The target is a Beta/Gamma crystallin from Pseudomonadota.

Target sequence: MKAKCCFMALGVGLSTPAFADAGARHANAIERITTRGGTAKSEDPRIHCDSLRIDEKRVRYFLRHARSSSQFNYARAYETGSCSASAVVRFKGGREFRLAIDDGTGWGTTESKRSVSYLYCEACTDLLEPDFDFKEPASP

Starting antibody Fv, with each chain numbered sequentially: VH: QVQLVQSGAEVKKPGSSVKVSCKASGYNFLTKVISWVRQAPGQGLEWIGGIYARYGTTNYNAKFQGRVTITVDKSTTTAYMELSSLRSEDTAVYFCAREVYKGAQPNMDVWGQGTTVTVSS VL: DIQMTQSPSSLSASVGDRVTITCKASQSIYNWLAWYQQKPGKAPKFLIYAADNLESGVPDRFSGSGSGTDFTLTISSLQPEDFATYFCQQLFSKPFTFGQGTKLEIK

Here is the predicted structure of the unmutated complex.
Amino acid sequence: MKAKCCFMALGVGLSTPAFADAGARHANAIERITTRGGTAKSEDPRIHCDSLRIDEKRVRYFLRHARSSSQFNYARAYETGSCSASAVVRFKGGREFRLAIDDGTGWGTTESKRSVSYLYCEACTDLLEPDFDFKEPASP
Amino acid sequence: QVQLVQSGAEVKKPGSSVKVSCKASGYNFLTKVISWVRQAPGQGLEWIGGIYARYGTTNYNAKFQGRVTITVDKSTTTAYMELSSLRSEDTAVYFCAREVYKGAQPNMDVWGQGTTVTVSS
Amino acid sequence: DIQMTQSPSSLSASVGDRVTITCKASQSIYNWLAWYQQKPGKAPKFLIYAADNLESGVPDRFSGSGSGTDFTLTISSLQPEDFATYFCQQLFSKPFTFGQGTKLEIK
């Protein structure tokens, strides 16, 4: 088994604006957003996530403001057992992915049959809080 | 406004323990990590560890592993750091700080006022 | 552990001067670096995150630059309230280590 190449500085981020180009088209073409129960879950069943919320408005906000990043950057932010909320996002034309939004970090992932993407939303660190303020973030 | 208020100064004998409190206000305590950092007299800053308040999950600097316990009380929005088997080298100002994600990275954006712990015989 | 080394250890300057403080990491930390200001008897004050992003409320005479192992904090026009010790911190790998500090004194 070949060892992972540590001297590759993969962590700087292969950043392109998430959905600034292709994502904006997909966000406008969203047919359906499905959330199961509207709450978050943890890998550790003893951790209670029921105070956290996911809904269509939160999913649209995340996708609108997120930027793409890398698995390397995401892995450094991930905490085992953290609450995460998911939704299935279906587009006109039949494409879909599962979106998972992590509590407290602004990070999320998309998973489709073929690929995984790693997304970061600066304005979204508190997104799963029930009283989140959906104010538009300042443009960079 | 976000504020972290720490317990008062402590004078301790070698071999004893100290427990410092950090009361958080002005934000949702459950959503952020509280870290502990110390500063010995005339020295730099040293990270001790932290706790994610919602989950109670901790990370410790290996230097303190086995001697430090960081806990939270969610009902009082208070974090605690307990350091046992105290030595004179543990004399320092102990700070709590809130970790938040900015620029896709953890950062310590708000700090408590510090708690002086003096270990002497 | 990642060691953070600051230069210089102390620095004397006059009001209005441009001041540069450097911080070097023992291995690449990419841009996972923060800067703090600490006045005697006070807690550190958060200045800069991700090497070059200014925290809200910090005067724009402060700036940061660098990536990888070499980082710089610059104060473009020193003010009397800028007397302090400055620390860098890496947040790339636990334990989150700090530089030893740079004391900035007025002439």

All structures and binding effects described here are computed predictions, not experimental measurements.

The first step introduces Y52K in CDR-H2 of VH, and the variant is expected to be a much stronger binder than the starting design. VH Tyr52 forms hydrogen bonds with the side chain and backbone of target Asp103. The lysine instead lies against target Glu79, forms a salt bridge with it and hydrogen-bonds to target Ser82. A flexible, positively charged side chain probably suits this acidic patch better than a neutral ring. The variant becomes the reference, the best design so far, on which further substitutions are made and judged.

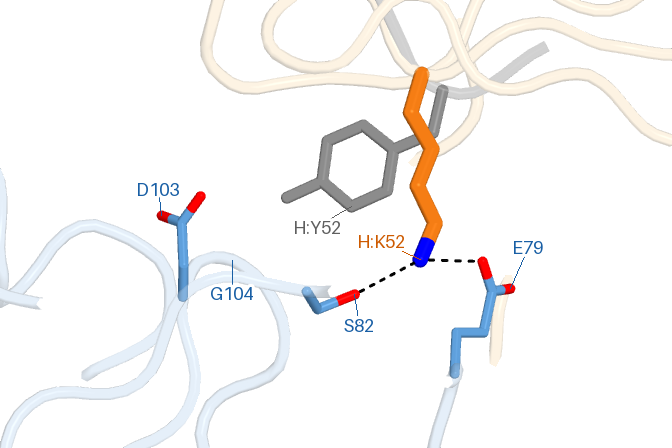
VH Y52K with target Glu79, Ser82 and Asp103, showing the old side chain in gray, the new one in orange and target residues in blue. These views use one predicted model apiece and draw its polar contacts as dashes; the text counts only contacts that most of the models share.

The second step, K32R in CDR-H1 of VH, leaves the ranking essentially unchanged. Lysine and arginine each form a salt bridge with target Asp126, so the broader guanidinium group appears to add nothing to a charge pair that already exists. The reference keeps the lysine.

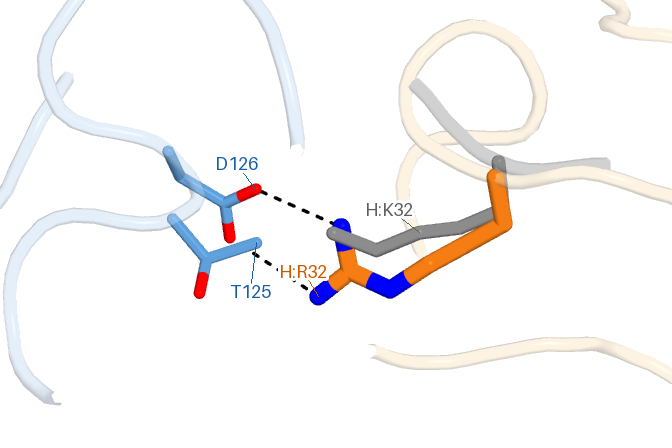
VH K32R beside target Thr125 and Asp126.

With F92Y in CDR-L3 of VL, the design ranks level with the reference. Either ring rests against target Phe72 and Arg76, while the backbone at this position hydrogen-bonds to Arg76. The added hydroxyl finds no partner on the target, and elsewhere VH Arg54 loses its hydrogen bond to target Ser51 at no evident cost. The tyrosine is not adopted.

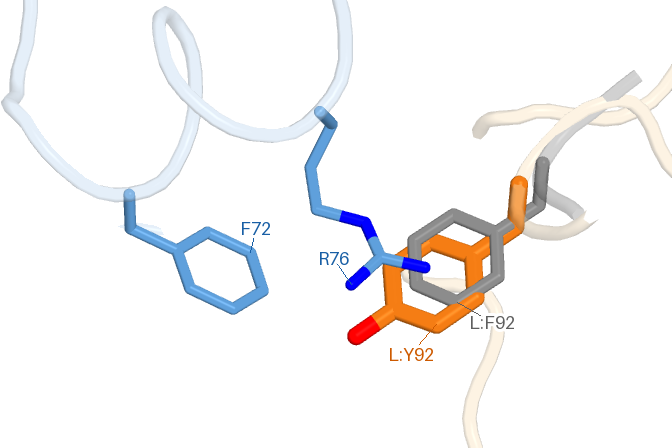
VL F92Y with target Phe72 and Arg76.

Step four places L54R in CDR-L2 of VL and makes no appreciable difference to predicted binding. Neither side chain keeps up a contact with the target. Extra positive charge seems to be of little use without an acidic partner to engage, and the leucine stays.

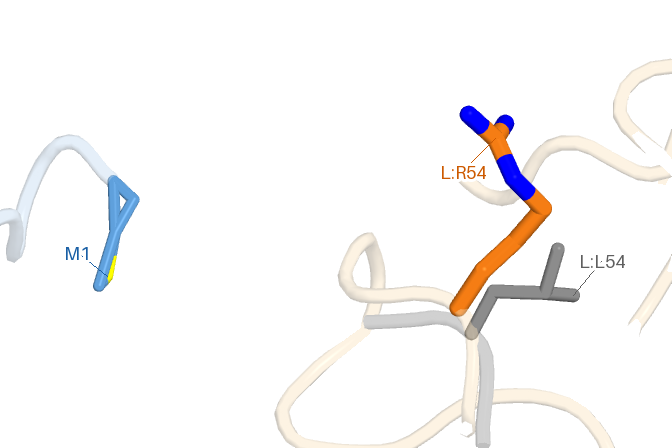
VL L54R, drawn with target Met1.

Returning to VL Phe92, step five tests F92I, which ranks about the same as the reference. Isoleucine still leans on target Arg76, but gives up the backbone hydrogen bond to it and the contact with target Phe72. The contacts do not explain why these losses are tolerated, though the result suggests that an aromatic ring is dispensable here. Phenylalanine is retained.

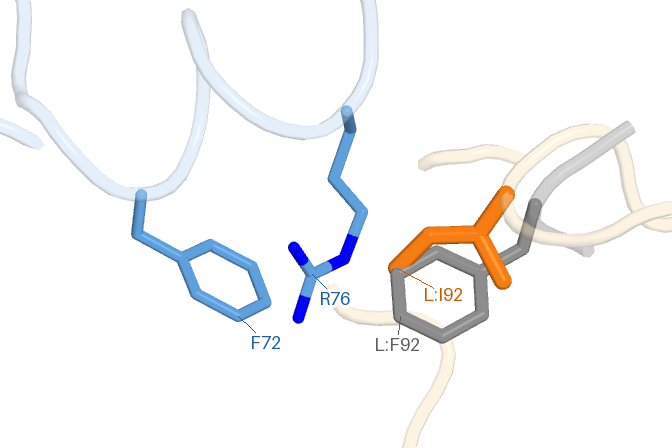
VL F92I alongside target Phe72 and Arg76.

In step six, A104G in CDR-H3 of VH gives a design that ranks higher. The alanine sits against target Trp107 and Tyr120, with a hydrogen bond from its backbone to Tyr120. Glycine lacks the methyl contacts, but its backbone bonds to both aromatic residues. VH Tyr101 also gains a hydrogen bond and packing with target Glu79, and VL Trp32 now reaches target Ala77. Glycine's small size and conformational freedom plausibly let the loop settle more closely on the target. This variant is the new reference.

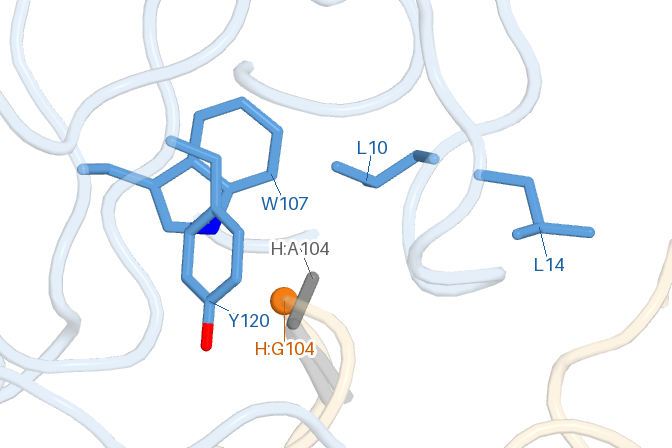
VH A104G with target Trp107 and Tyr120.

Step seven combines V33R, Y55H and T57L in VH, and the result is expected to be a stronger binder. In CDR-H1, Val33 has no lasting contact with the target, whereas Arg33 lies against target Glu79, bringing positive charge to the acidic patch although no salt bridge is modelled. In CDR-H2, His55 preserves the tyrosine's contact with target Ile47, but loses its packing against target Ser82 and Cys83 and its hydrogen bonds to Asp103 and the Cys83 backbone. VH Leu57 makes a hydrophobic contact with target Ile47, which the threonine only grazes. The new contacts may outweigh those lost, but no single substitution can be credited. All three pass into the reference.

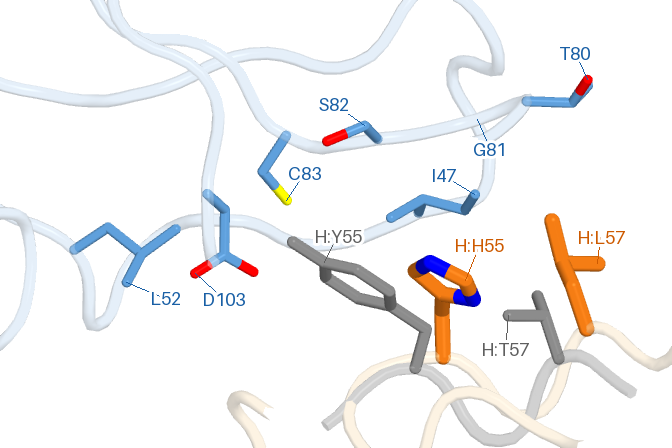
VH Y55H and T57L with target residues including Ile47, Ser82, Cys83 and Asp103.

Step eight combines T31Y, K32Y and G104M in VH, and this design is expected to be a much weaker binder. VH Tyr31 touches target Asp126 and Glu129 but lacks the threonine's hydrogen bond to Asp126. VH Tyr32 exchanges the salt bridge with that same aspartate for contact with target Thr125. VH Met104 spreads across target Arg67, Ser69, Trp107 and Tyr120 without the glycine's backbone hydrogen bonds, and both VH Arg33 and VH Tyr101 disengage from target Glu79. Bulk seems a poor replacement for these polar interactions, although the penalty cannot be divided among the substitutions. None is kept.

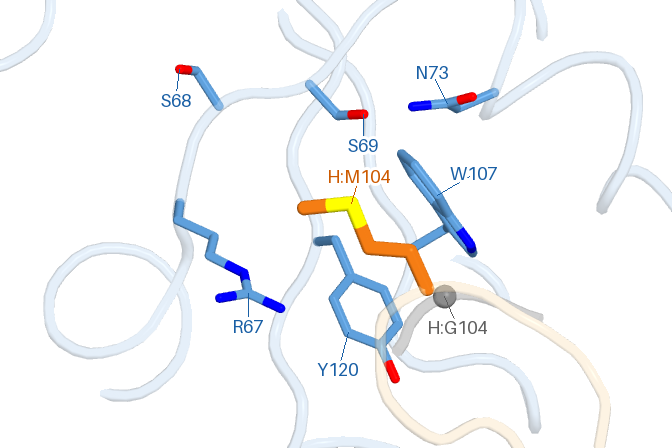
VH G104M among target Arg67, Ser69, Trp107 and Tyr120.

The ninth step, S93N in CDR-L3 of VL, has no clear effect on the ranking. Serine only brushes target Arg76, while the longer asparagine forms a hydrogen bond with it. Such a bond may do little more than replace interactions with water, which would explain the lack of benefit. The serine remains in place.

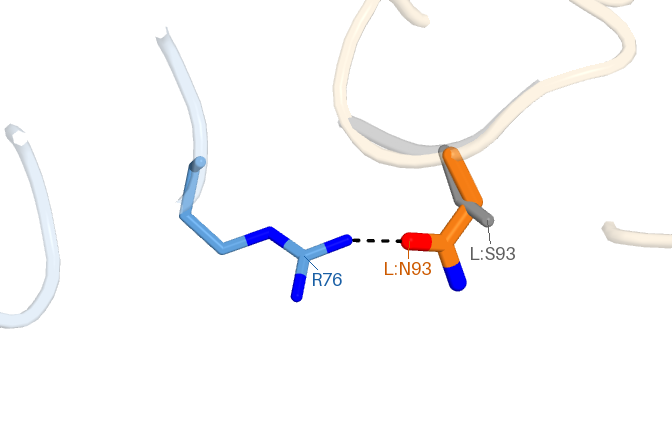
VL S93N next to target Arg76.

Step ten makes Y101M in CDR-H3 of VH, and the variant is expected to bind about as well as the reference. Methionine maintains the packing against target Ala77 and Thr105 and the backbone hydrogen bond to target Tyr120. It loses the hydrogen bond to the Ala77 backbone and all contact with target Glu79, but now also rests on Tyr120. The added nonpolar contact may offset the polar losses. The reference continues with tyrosine.

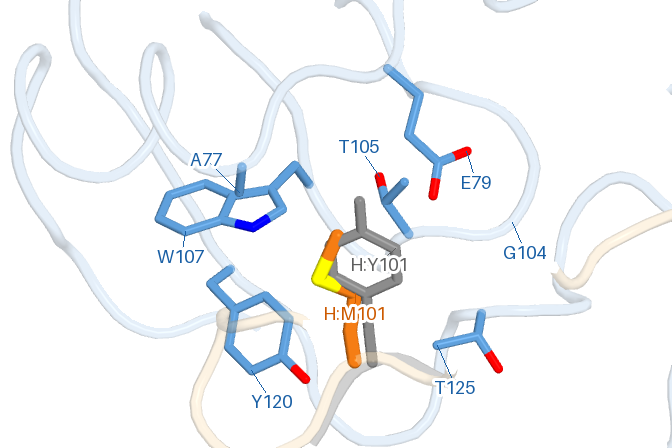
VH Y101M with target Ala77, Glu79, Thr105 and Tyr120.

When step eleven introduces G104P in VH, the design ranks lower. Proline presses against target Trp107 and Tyr120 and keeps the backbone hydrogen bond to the former, but not to the latter. The neighbouring VH Gly103 also loses its backbone bond to target Glu122, while VH Lys52 gains a bond to the backbone of target Asp103. Proline restricts the main chain and has no amide hydrogen, so it probably disturbs a loop that binds largely through its backbone. Glycine is kept.

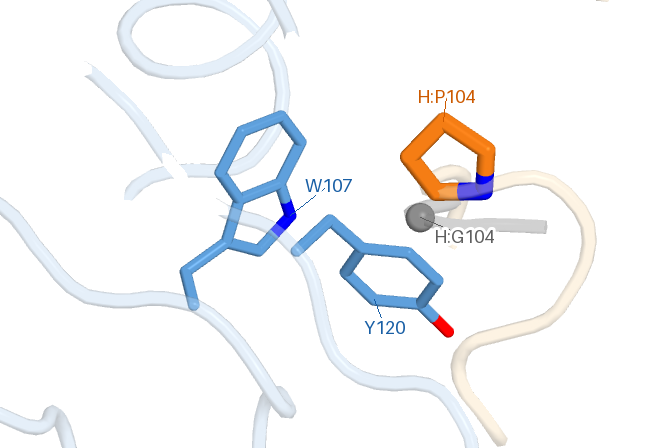
VH G104P beside target Trp107 and Tyr120.

Predicted binding is about unchanged by F92T in VL, the substitution of step twelve. Threonine hydrogen-bonds to target Arg76 in place of the phenylalanine's packing and backbone bond. VL Tyr30 and Trp32 both pick up target Asn73, by packing and hydrogen bonding respectively, whereas VH Asn28 loses its bond to target Glu129. Every residue tried at VL position 92 engages Arg76 in some way, which may account for the tolerance of this site. The reference stands.

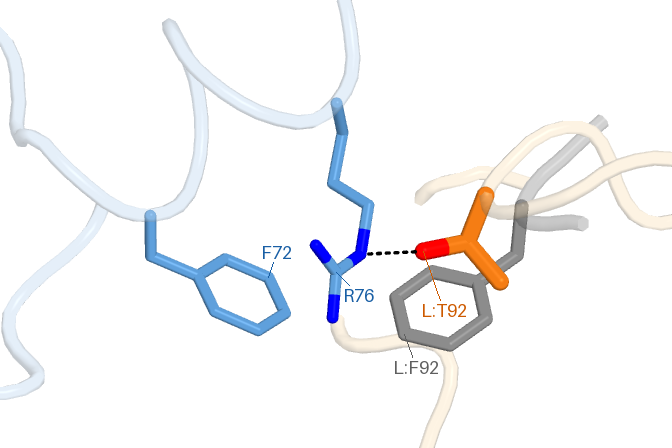
VL F92T with target Phe72 and Arg76.

Step thirteen, G103Y in CDR-H3 of VH, ranks on a par with the reference. The backbone hydrogen bond to target Glu122 survives, and the ring adds no persistent contact. Elsewhere, VH Lys52 gains a hydrogen bond to the backbone of target Asp103. VH position 103 apparently has room for a large side chain but draws no benefit from this one, which is not carried forward.

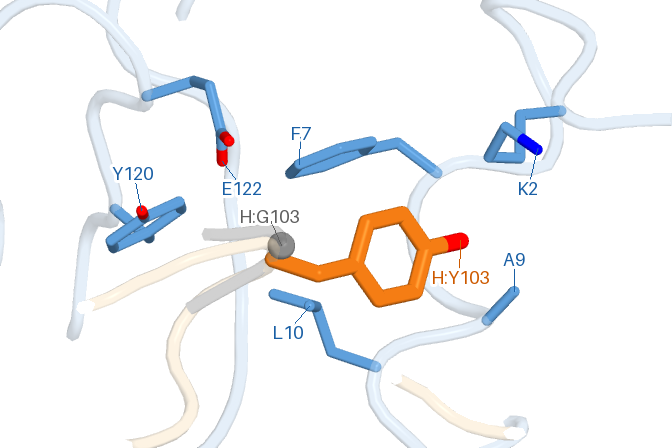
VH G103Y with target residues including Tyr120 and Glu122.

Step fourteen joins G104Y in VH with Y30H and W32L in CDR-L1 of VL, giving a design expected to be a weaker binder. VH Tyr104 retains the backbone hydrogen bonds to target Trp107 and Tyr120 and adds packing against both. VL His30 contacts target Phe72 as the tyrosine does, but VL Leu32 loses the tryptophan's hold on target Arg76 and Ala77. New contacts arise elsewhere: VH Tyr101 meets target Trp107, VH Gln105 meets target Ala77, and VL Tyr49 hydrogen-bonds to target Glu122. Loss of the broad indole surface and crowding at VH position 104 are both plausible causes, but this step isolates neither. The substitutions are discarded.

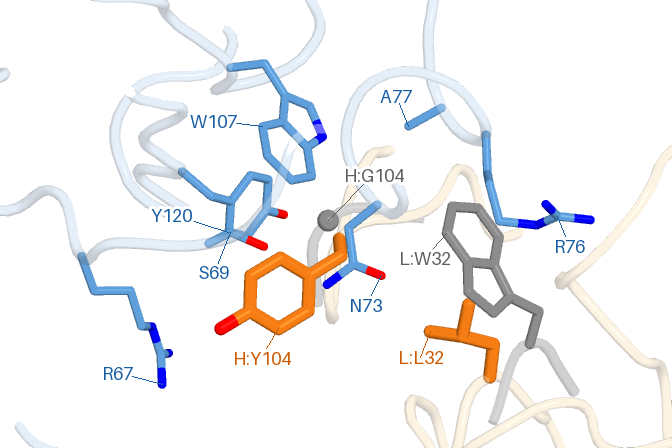
VH G104Y and VL W32L with target Arg76, Ala77, Trp107 and Tyr120.

The best design overall is the reference established in step seven. It carries V33R, Y52K, Y55H, T57L and A104G in VH, leaves VL unaltered, and is expected to be a much stronger binder than the starting Fv, with a confidently predicted interface.

Final design: VH: QVQLVQSGAEVKKPGSSVKVSCKASGYNFLTKRISWVRQAPGQGLEWIGGIKARHGLTNYNAKFQGRVTITVDKSTTTAYMELSSLRSEDTAVYFCAREVYKGGQPNMDVWGQGTTVTVSS VL: DIQMTQSPSSLSASVGDRVTITCKASQSIYNWLAWYQQKPGKAPKFLIYAADNLESGVPDRFSGSGSGTDFTLTISSLQPEDFATYFCQQLFSKPFTFGQGTKLEIK

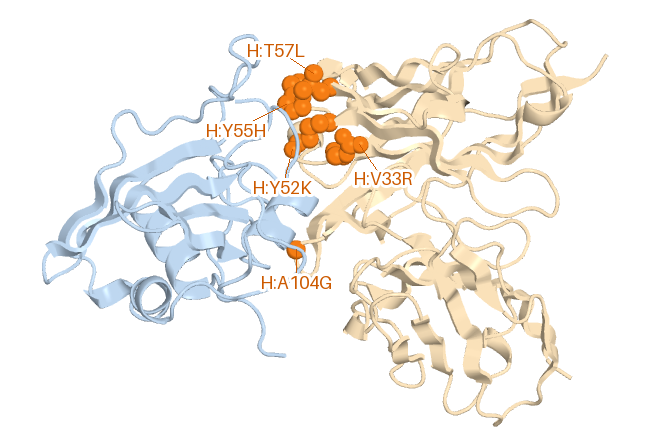
The final complex, with the target in pale blue, the binder in pale orange and the side chains that differ from the start as orange spheres.

Against this target, the predictions favor positive side chains placed directly at acidic residues. The clearest case is VH Lys52, which forms salt bridges with target Glu79 and Asp103 in the final model. VH Arg54 pairs with target Asp103 and Glu129, and lysine or arginine at VH position 32 pairs with target Asp126, supported by hydrogen bonds from VH Asn28 and Thr31 to the same acidic stretch. VH Arg33 at target Glu79, together with VH His55 and Leu57 on target Ile47, is favored as a set.

In CDR-H3, the preferred residue at VH position 104 is glycine, whose backbone meets target Trp107 and Tyr120, while VH position 103 offers its backbone to target Glu122. Tyrosine or methionine at VH position 101 covers target Ala77 and Thr105. VL Tyr30 and Trp32 supply aromatic surface for target Phe72, Arg76 and Ala77 and are safest retained, whereas VL position 92 accepts varied side chains. The predictions argue against proline at VH position 104, and against combinations that add bulk there while removing the Asp126 salt bridge or VL Trp32. They show no gain from the added charge that has no partner on the target.